Interviewer: The target is a DUF3310 domain-containing protein from Hyphomicrobiales.

Target sequence: MNPSDEFLESPKAGLLRTLGFQDRSTGIVVDGRKIPLSLFLHVNKLTDFQHTIIKRVLDIEATQEDYSAAIQQIQHQADQLTRANWKPNKVDGDAVNRPDHYERFAIEPTFFARENGITWNLGNFLKYMCRFPFKNGVEDLRKAARYLAMEVRFLDGLQDWSR

Starting minibinder: QKLEFKSAEELDIFVKALRYEADQKFGPVKGMSPSEEKYVRKTLKERLDFTDAEADAVILYLRFLTPETLKEGYEKYQRMLAQ

Predicted structure:
């Protein structure tokens, strides 16, 4: 056992934890989803901003306060990118050789949402959060925030939540 | 013959290389074929002492990786062996 070794985990335990699987004496416990969020975050190439916001919102223990904080973070980033005149790196795809966009993600956001039973609002939040660097930029960030705000309104019981 | 690795990173390289070898042996498919899963599971259990539940987790992970990522893992593993 190495120094400071009460916290040293085996290579197997480390890999499983990174992928979102936890070991218990009776077996592996996933993070409450068919496809763990940690696995999604690990296999997809996301910016630090995307990773932070998606993790905050889609953590199984996320609260409405987490949603509200994420909305503020998204809007702030959108304001900063607007002021900087930032533009997304649009890639239309090669219509002849590589016509589709699914190769962009090892686990597609819509697949992740559907397999995990994620709500419509949060599924759209995830879609726009993942696409904004490649498609509509700041507009997609604003859409992600809007869908998250709709989820908060829905959870608050507002009859006009979709507005 | 049991395998031992120094880190989660080395083990990650190995499981990618193992899937790449399975793809070469059985023909690659999107995701993993039953033959590939059986081959990978057998190795994880017999050489690394994985339980079935632990192997299931790694197999789920491997099913989502691209051919490019798997080939990179294989090449890294070959370099580890050549040291």
């Amino acid at each position: 056992m190495n120094p400071s070794d009460e916290f040293l985990e085996s290579p197997k335990a480390g890999l499983l934890r990174t992928l979102g699987f936890q070991d218990r004496s009776t077996g592996i416990v996933v993070d409450g989803r068919k496809i763990p969020l940690s696995l999604f975050l690990h296999v997809n190439k996301l910016t630090d901003f995307q990773h932070t916001i998606i993790k905050r919102v889609l953590d199984i223990e996320a609260t409405q306060e987490d949603y509200s904080a994420a909305i503020q973070q998204i809007q702030h980033q959108a304001d900063q990118l607007t002021r900087a005149n930032w533009k997304p790196n649009k890639v239309d795809g090669d219509a002849v050789n590589r016509p589709d966009h699914y190769e962009r993600f090892a686990i597609e956001p819509t697949f992740f949402a559907r397999e995990n039973g994620i709500t419509w609002n949060l599924g759209n939040f995830l879609k726009y959060m993942c696409r904004f660097p490649f498609k509509n930029g700041v507009e997609d960030l604003r859409k992600a925030a809007r869908y998250l705000a709709m989820e908060v309104r829905f959870l608050d019981g507002l009859q006009d939540w979709s507005r | 013959q049991k395998l031992e690795f120094k880190s989660a990173e080395e083990l990650d390289i190995f499981v990618k290389a193992l899937r790449y070898e399975a793809d070469q042996k059985f023909g690659p498919v999107k995701g993993m074929s039953p033959s590939e899963e059986k081959y990978v599971r057998k190795t994880l259990k017999e050489r690394l002492d994985f339980t079935d539940a632990e192997a299931d987790a790694v197999i789920l992970y491997l099913r989502f990786l691209t051919p490019e990522t798997l080939k990179e893992g294989y090449e890294k593993y070959q370099r580890m062996l050549a040291q």

Designer: Every structure and outcome here is a computed prediction, with no binding measured.

Interviewer: Should F5Y, L11F and V15S go into affinity maturation?

Designer: No, they seem to undermine predicted binding severely. Binder Leu11 lies against target Pro11, Lys12 and Leu15, while binder Phe5 and Val15 only graze the target. The variant has no reliable pose, so crowding at position 11 is just one possibility.

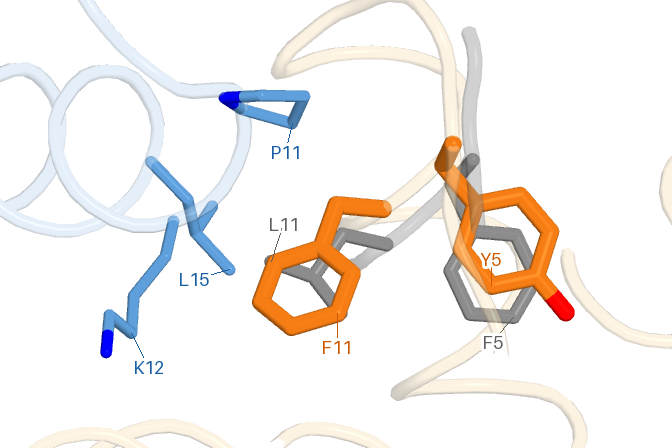
L11F and F5Y near target Pro11, Lys12 and Leu15, with old side chains gray, new ones orange and target residues blue. Only one of the repeated predictions is pictured each time, with dashes for its possible hydrogen bonds; the discussion ignores those that don't recur across predictions.

Interviewer: Do A57W and L60F strengthen predicted binding?

Designer: Yes, and this becomes the template. In the binder's third helix, Ala57 reaches only target Phe21. Tryptophan covers target Leu19, Gly20, Phe21 and Pro36 and hydrogen-bonds to the Leu19 backbone, so its broad ring plausibly suits this nonpolar patch. Binder Phe60 keeps leucine's contact with target Leu39, though not Phe21, and binder Asp12 gains a hydrogen bond to target His42. The two mutations share the credit.

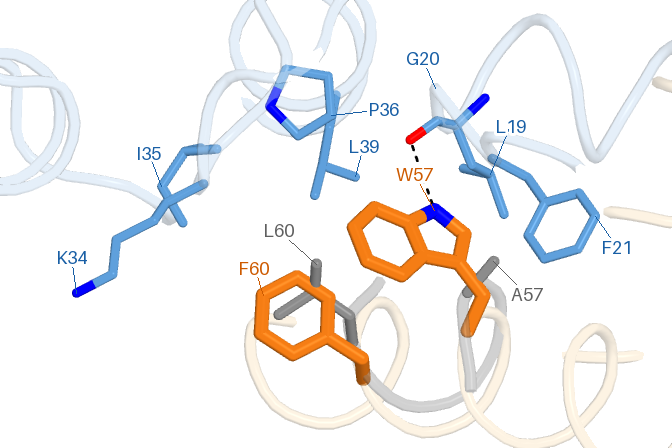
A57W and L60F beside target Leu19, Gly20, Phe21, Pro36 and Leu39.

Interviewer: Could L11Y and F64M boost the computed affinity?

Designer: No, they likely reduce it sharply. Binder Tyr11 keeps leucine's partners, and Met64 reaches beyond target Ile107 to Ile35, Leu39 and Phe111. But binder Asp12 loses its hydrogen bond, Phe60 its packing, and Glu54 its salt bridge to target Lys12. Those losses may outweigh the new contacts.

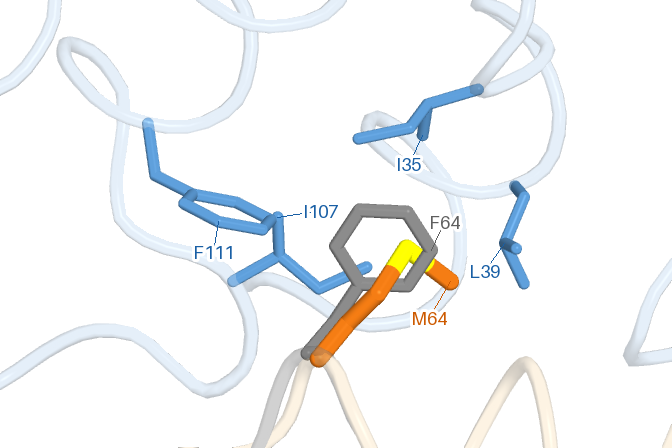
F64M among target Ile35, Leu39, Ile107 and Phe111, with the old binder laid onto the new pose.

Interviewer: Is the S7V, F60R variant a weaker or stronger predicted partner?

Designer: Much weaker, it appears. Binder position 7 skims target Pro11 either way. Arg60 trades packing on target Leu39 for a hydrogen bond to the Lys34 backbone, and the bond to target His42 disappears. A charged group is probably a poor substitute for a ring beside leucine.

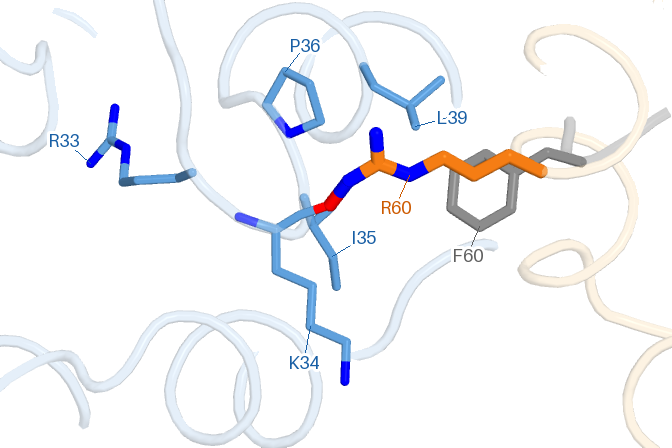
F60R near target Lys34 and Leu39.

Interviewer: Are L11W, E54N and F64H worth taking forward?

Designer: No, predicted binding suffers badly, and the placement becomes uncertain. Asparagine lacks the charge that pairs binder Glu54 with target Lys12, histidine is more polar than binder Phe64 against target Ile107, and tryptophan is far bulkier than binder Leu11. Any could contribute.

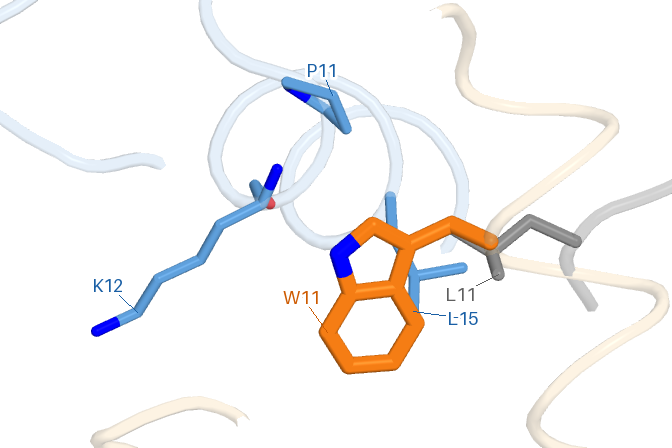
L11W beside target Pro11, Lys12 and Leu15.

Interviewer: Do E21A, W57A and F60L tighten the modelled binding?

Designer: No, it gets weaker. Binder position 21 has no steady target contact in either form, and the other mutations undo round two. Ala57 again touches only target Phe21, Leu60 still meets target Leu39, and the bond to target His42 goes. That supports the value of the aromatic pair.

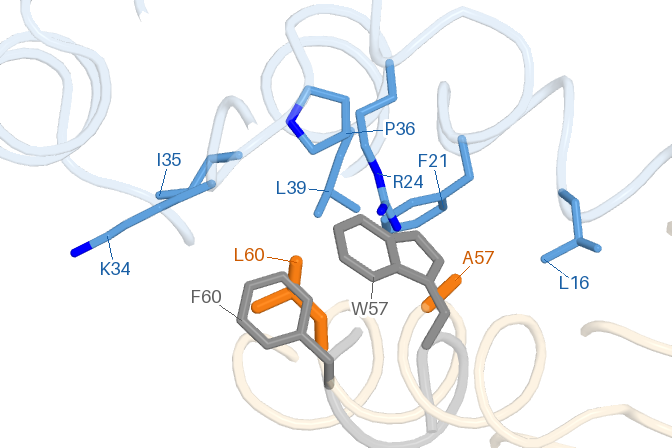
W57A and F60L near target Phe21, Pro36 and Leu39.

Interviewer: Could S7Q, A8N and F60L raise the predicted affinity?

Designer: No, it likely falls steeply. Binder Gln7 stays peripheral, Leu60 retains target Leu39, and Asn8 adds target Pro11 to alanine's partners, Gly14 and Leu15. A polar amide may fit that nonpolar spot poorly, and binder Asp12 again loses its hydrogen bond.

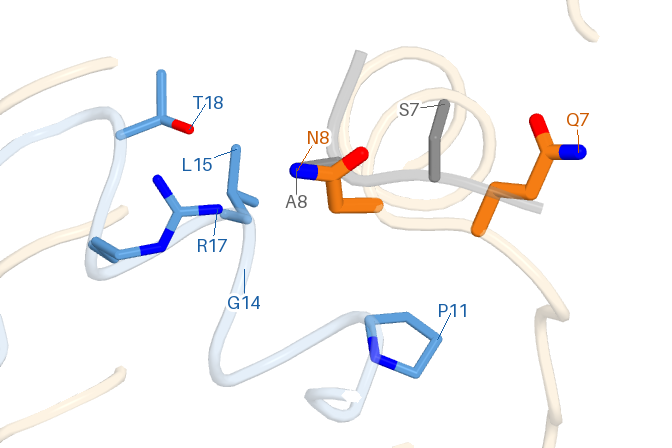
A8N and S7Q near target Pro11, Gly14 and Leu15.

Interviewer: With A53D, W57R and F64Y, is the binder weaker or stronger?

Designer: Far weaker in the prediction, with no trustworthy pose. Binder Ala53 and Trp57 both rest on target Phe21, and Phe64 on target Ile107. Each mutation brings charge or polarity to a nonpolar contact, but their effects can't be separated.

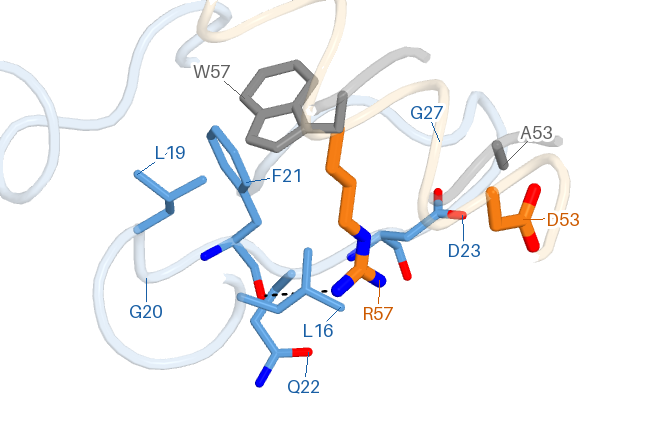
W57R and A53D near target Leu19, Gly20 and Phe21.

Interviewer: Should W57V and Y61V be kept?

Designer: No, they seem very damaging to predicted binding. Binder Tyr61 packs against target Leu19, Leu39, His42 and Val43, also hydrogen-bonding to His42. Valine is hydrophobic, but lacks the reach and hydrogen-bonding groups of either aromatic residue. That is an inference, since no dependable complex emerges.

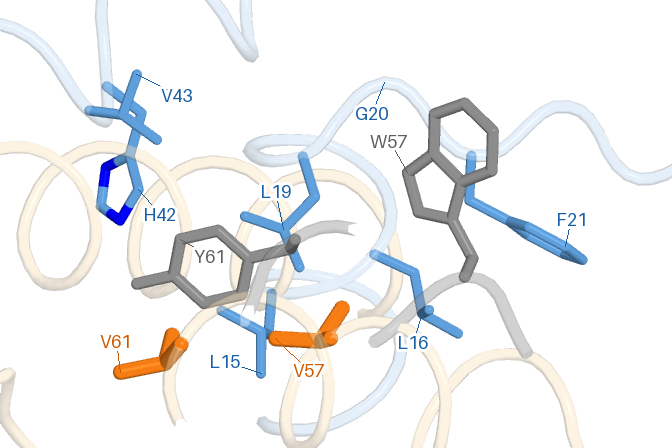
W57V and Y61V near target Leu19, Phe21, His42 and Val43, with the variant laid onto the earlier design's pose.

Interviewer: Do D12N, E36V and W57Q strengthen the computed binding?

Designer: No, it gets much weaker. Binder Asn12 still touches target Leu15 but makes no bond to His42. Gln57 contacts target Leu16 and Phe21, giving up tryptophan's wider coverage and backbone bond. Binder position 36 has no lasting target contact, so the other two are likelier causes.

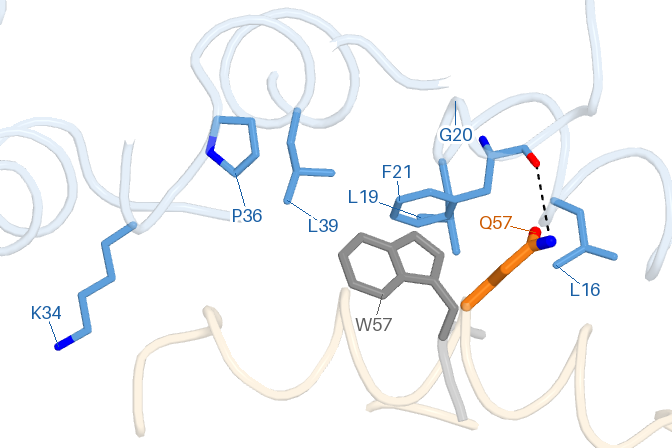
W57Q among target Leu16, Leu19, Phe21 and Pro36.

Interviewer: Could F50N and E54D improve the modelled affinity?

Designer: No, they likely cut it heavily, and the pose shifts. Binder Phe50 leans on target Lys12 and Leu16, whereas asparagine holds neither. The shorter Asp54 keeps the salt bridge but loses target Leu16 and Phe21, and binder Asp49 loses its backbone hydrogen bond to target Lys12. Charge pairing alone seems insufficient here.

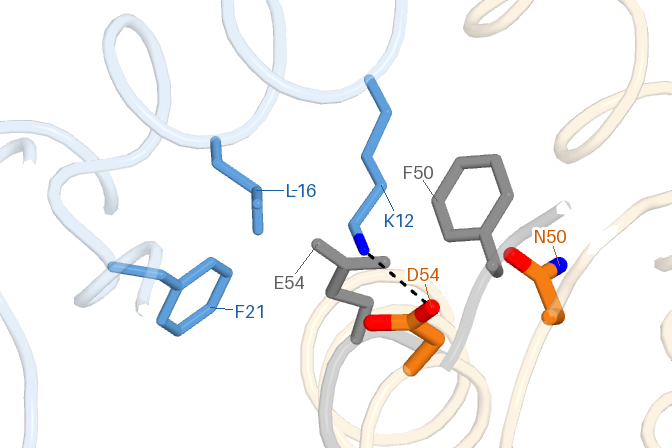
E54D and F50N near target Lys12, Leu16 and Phe21.

Interviewer: Is the E54W, Y61I variant predicted to be a weaker or stronger partner?

Designer: Considerably weaker, it appears, and its position is unresolved. Tryptophan cannot form a salt bridge with target Lys12, and isoleucine has no hydroxyl for target His42. Hydrophobicity presumably doesn't replace those specific interactions.

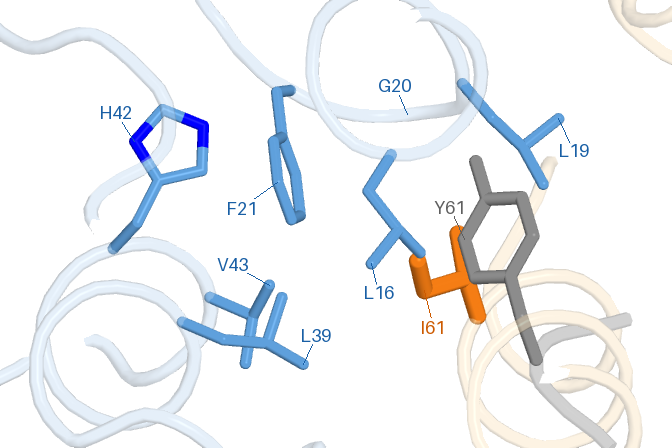
Y61I near target Leu19, Leu39, His42 and Val43.

Interviewer: Do L11M, E54F and F64M belong in the next template?

Designer: No, they look highly detrimental to predicted binding. Binder Glu54 again loses its charge, while flexible methionines replace binder Leu11 against target Leu15 and binder Phe64 against target Ile107. Without a credible pose, the cause stays open.

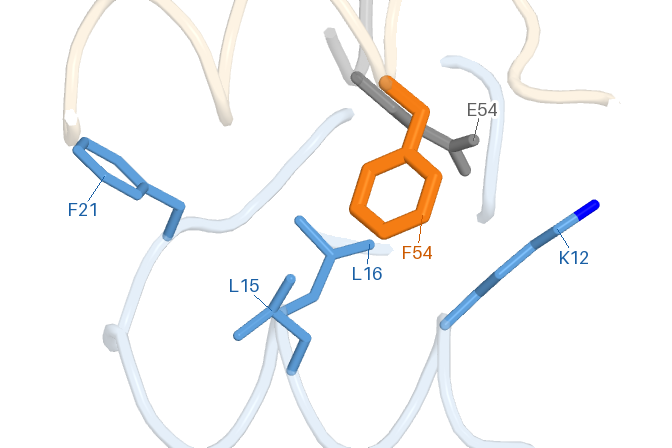
E54F beside target Lys12, Leu16 and Phe21.

Interviewer: Do F50W, E54F and Y61V make predicted binding stronger?

Designer: No, far weaker. Binder Trp50 keeps target Lys12 but loses Leu16. Phe54 touches both, without a salt bridge. Val61 retains target Leu19 and Leu39 but no longer reaches His42 or Val43. The binder's hydrogen bonds from Asp12 and Asp49 also vanish, suggesting that nonpolar contact needs polar anchors.

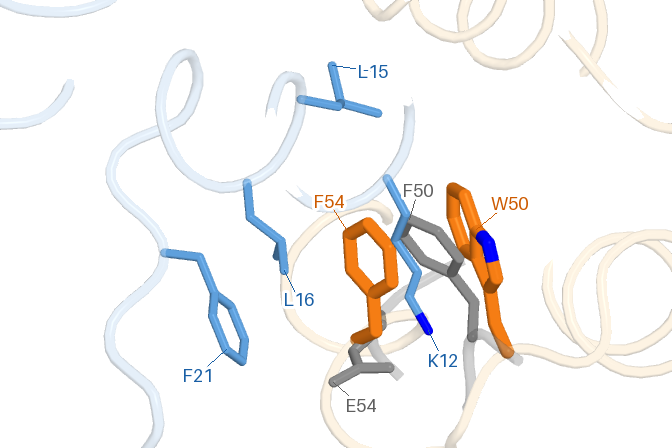
E54F and F50W near target Lys12, Leu16 and Phe21.

Interviewer: Could F64Y and L65E lift the expected affinity?

Designer: No, it likely drops a long way, with no convincing pose. Binder Phe64 rests on target Ile107, and Leu65, in the following loop, on target Val43. Burying a hydroxyl or carboxylate there could cost favorable contact with water.

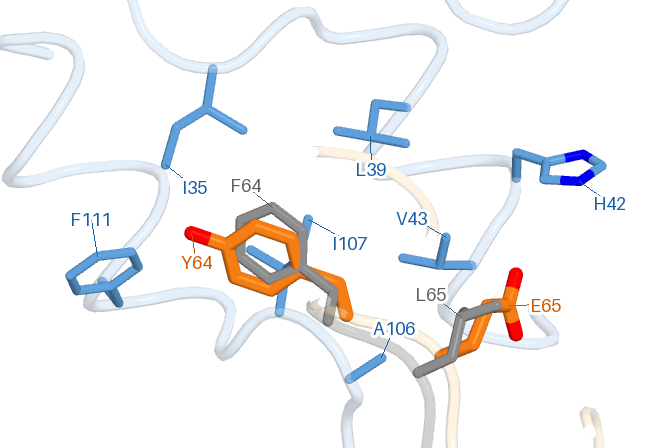
F64Y and L65E near target Val43, Ile107 and Phe111.

Interviewer: Do W57G and Y61K give a weaker or stronger partner?

Designer: A much weaker one is predicted, and it can't be placed reliably. Glycine removes the ring covering target Phe21 and tends to destabilize helices. Lysine would bring charge to target Leu19, Leu39 and Val43, which probably prefer the binder's tyrosine.

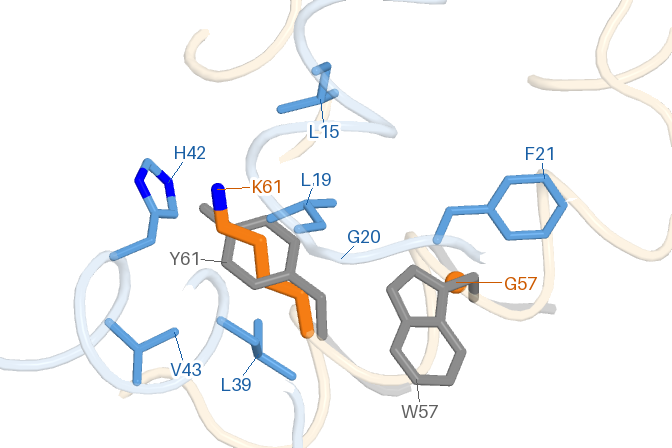
Y61K and W57G near target Leu19, Phe21, Leu39 and Val43, with the variant laid onto the earlier design's pose.

Interviewer: Should L48A and V58L go into affinity maturation?

Designer: Yes, they seem to boost predicted binding, and become the new template. Binder position 48 brushes target Lys12 before and after. Position 58 goes from grazing target Leu16 and Leu19 to grazing Leu15 and Leu19. Leucine and alanine both favor helices, which might help, but the contacts don't explain the gain.

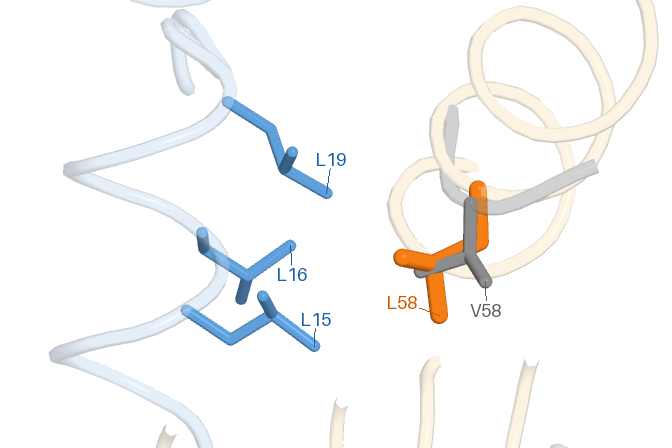
V58L near target Leu15, Leu16 and Leu19.

Interviewer: Do K16M, D52E and A53E strengthen the modelled binding?

Designer: Yes, and they are carried forward. Binder positions 16 and 52 have no steady target contact either way, and Glu53 lies on target Phe21 as alanine does. Glutamate suits a helix better than aspartate, but the interface offers no clear explanation.

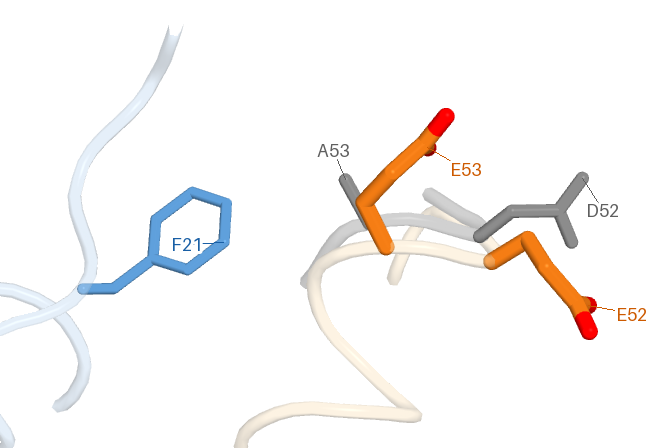
A53E and D52E near target Phe21.

Interviewer: Which design is best overall?

Designer: That last one, combining K16M, L48A, D52E, A53E, A57W, V58L and L60F. It is predicted to bind far better than the start, with a confidently modelled interface.

Final sequence: QKLEFKSAEELDIFVMALRYEADQKFGPVKGMSPSEEKYVRKTLKERADFTEEEADWLIFYLRFLTPETLKEGYEKYQRMLAQ

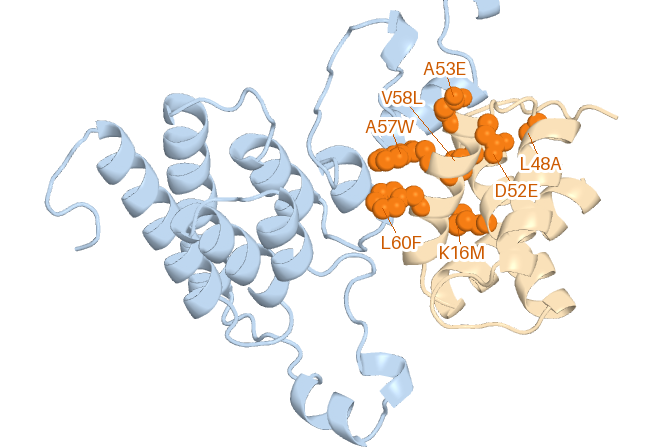
The final complex, with the target pale blue, the binder pale orange and side chains that differ from the start as orange spheres.

Interviewer: What does this target want from a binder?

Designer: The predictions favor aromatics along the binder's third helix: Trp57 over target Leu19, Gly20, Phe21 and Pro36, Phe60 on target Leu39, Tyr61 reaching target His42 and Val43, and Phe64 on target Ile107 and Phe111. Nonpolar support comes from binder Ala8 and Leu11 on target Leu15, binder Phe50 on target Leu16, and binder Leu65 on target Val43.

They also favor polar anchors: binder Glu54 and the Asp49 backbone with target Lys12, and binder Asp12 with target His42. Binder Glu72 pairs with target Lys45 in the final model, though no round tests it.

Since mutations come in groups, individual blame is uncertain. Still, the predictions argue against shrinking binder positions 57 and 61, putting aromatics at 11, replacing Glu54, or making 8, 50, 60, 64 and 65 more polar.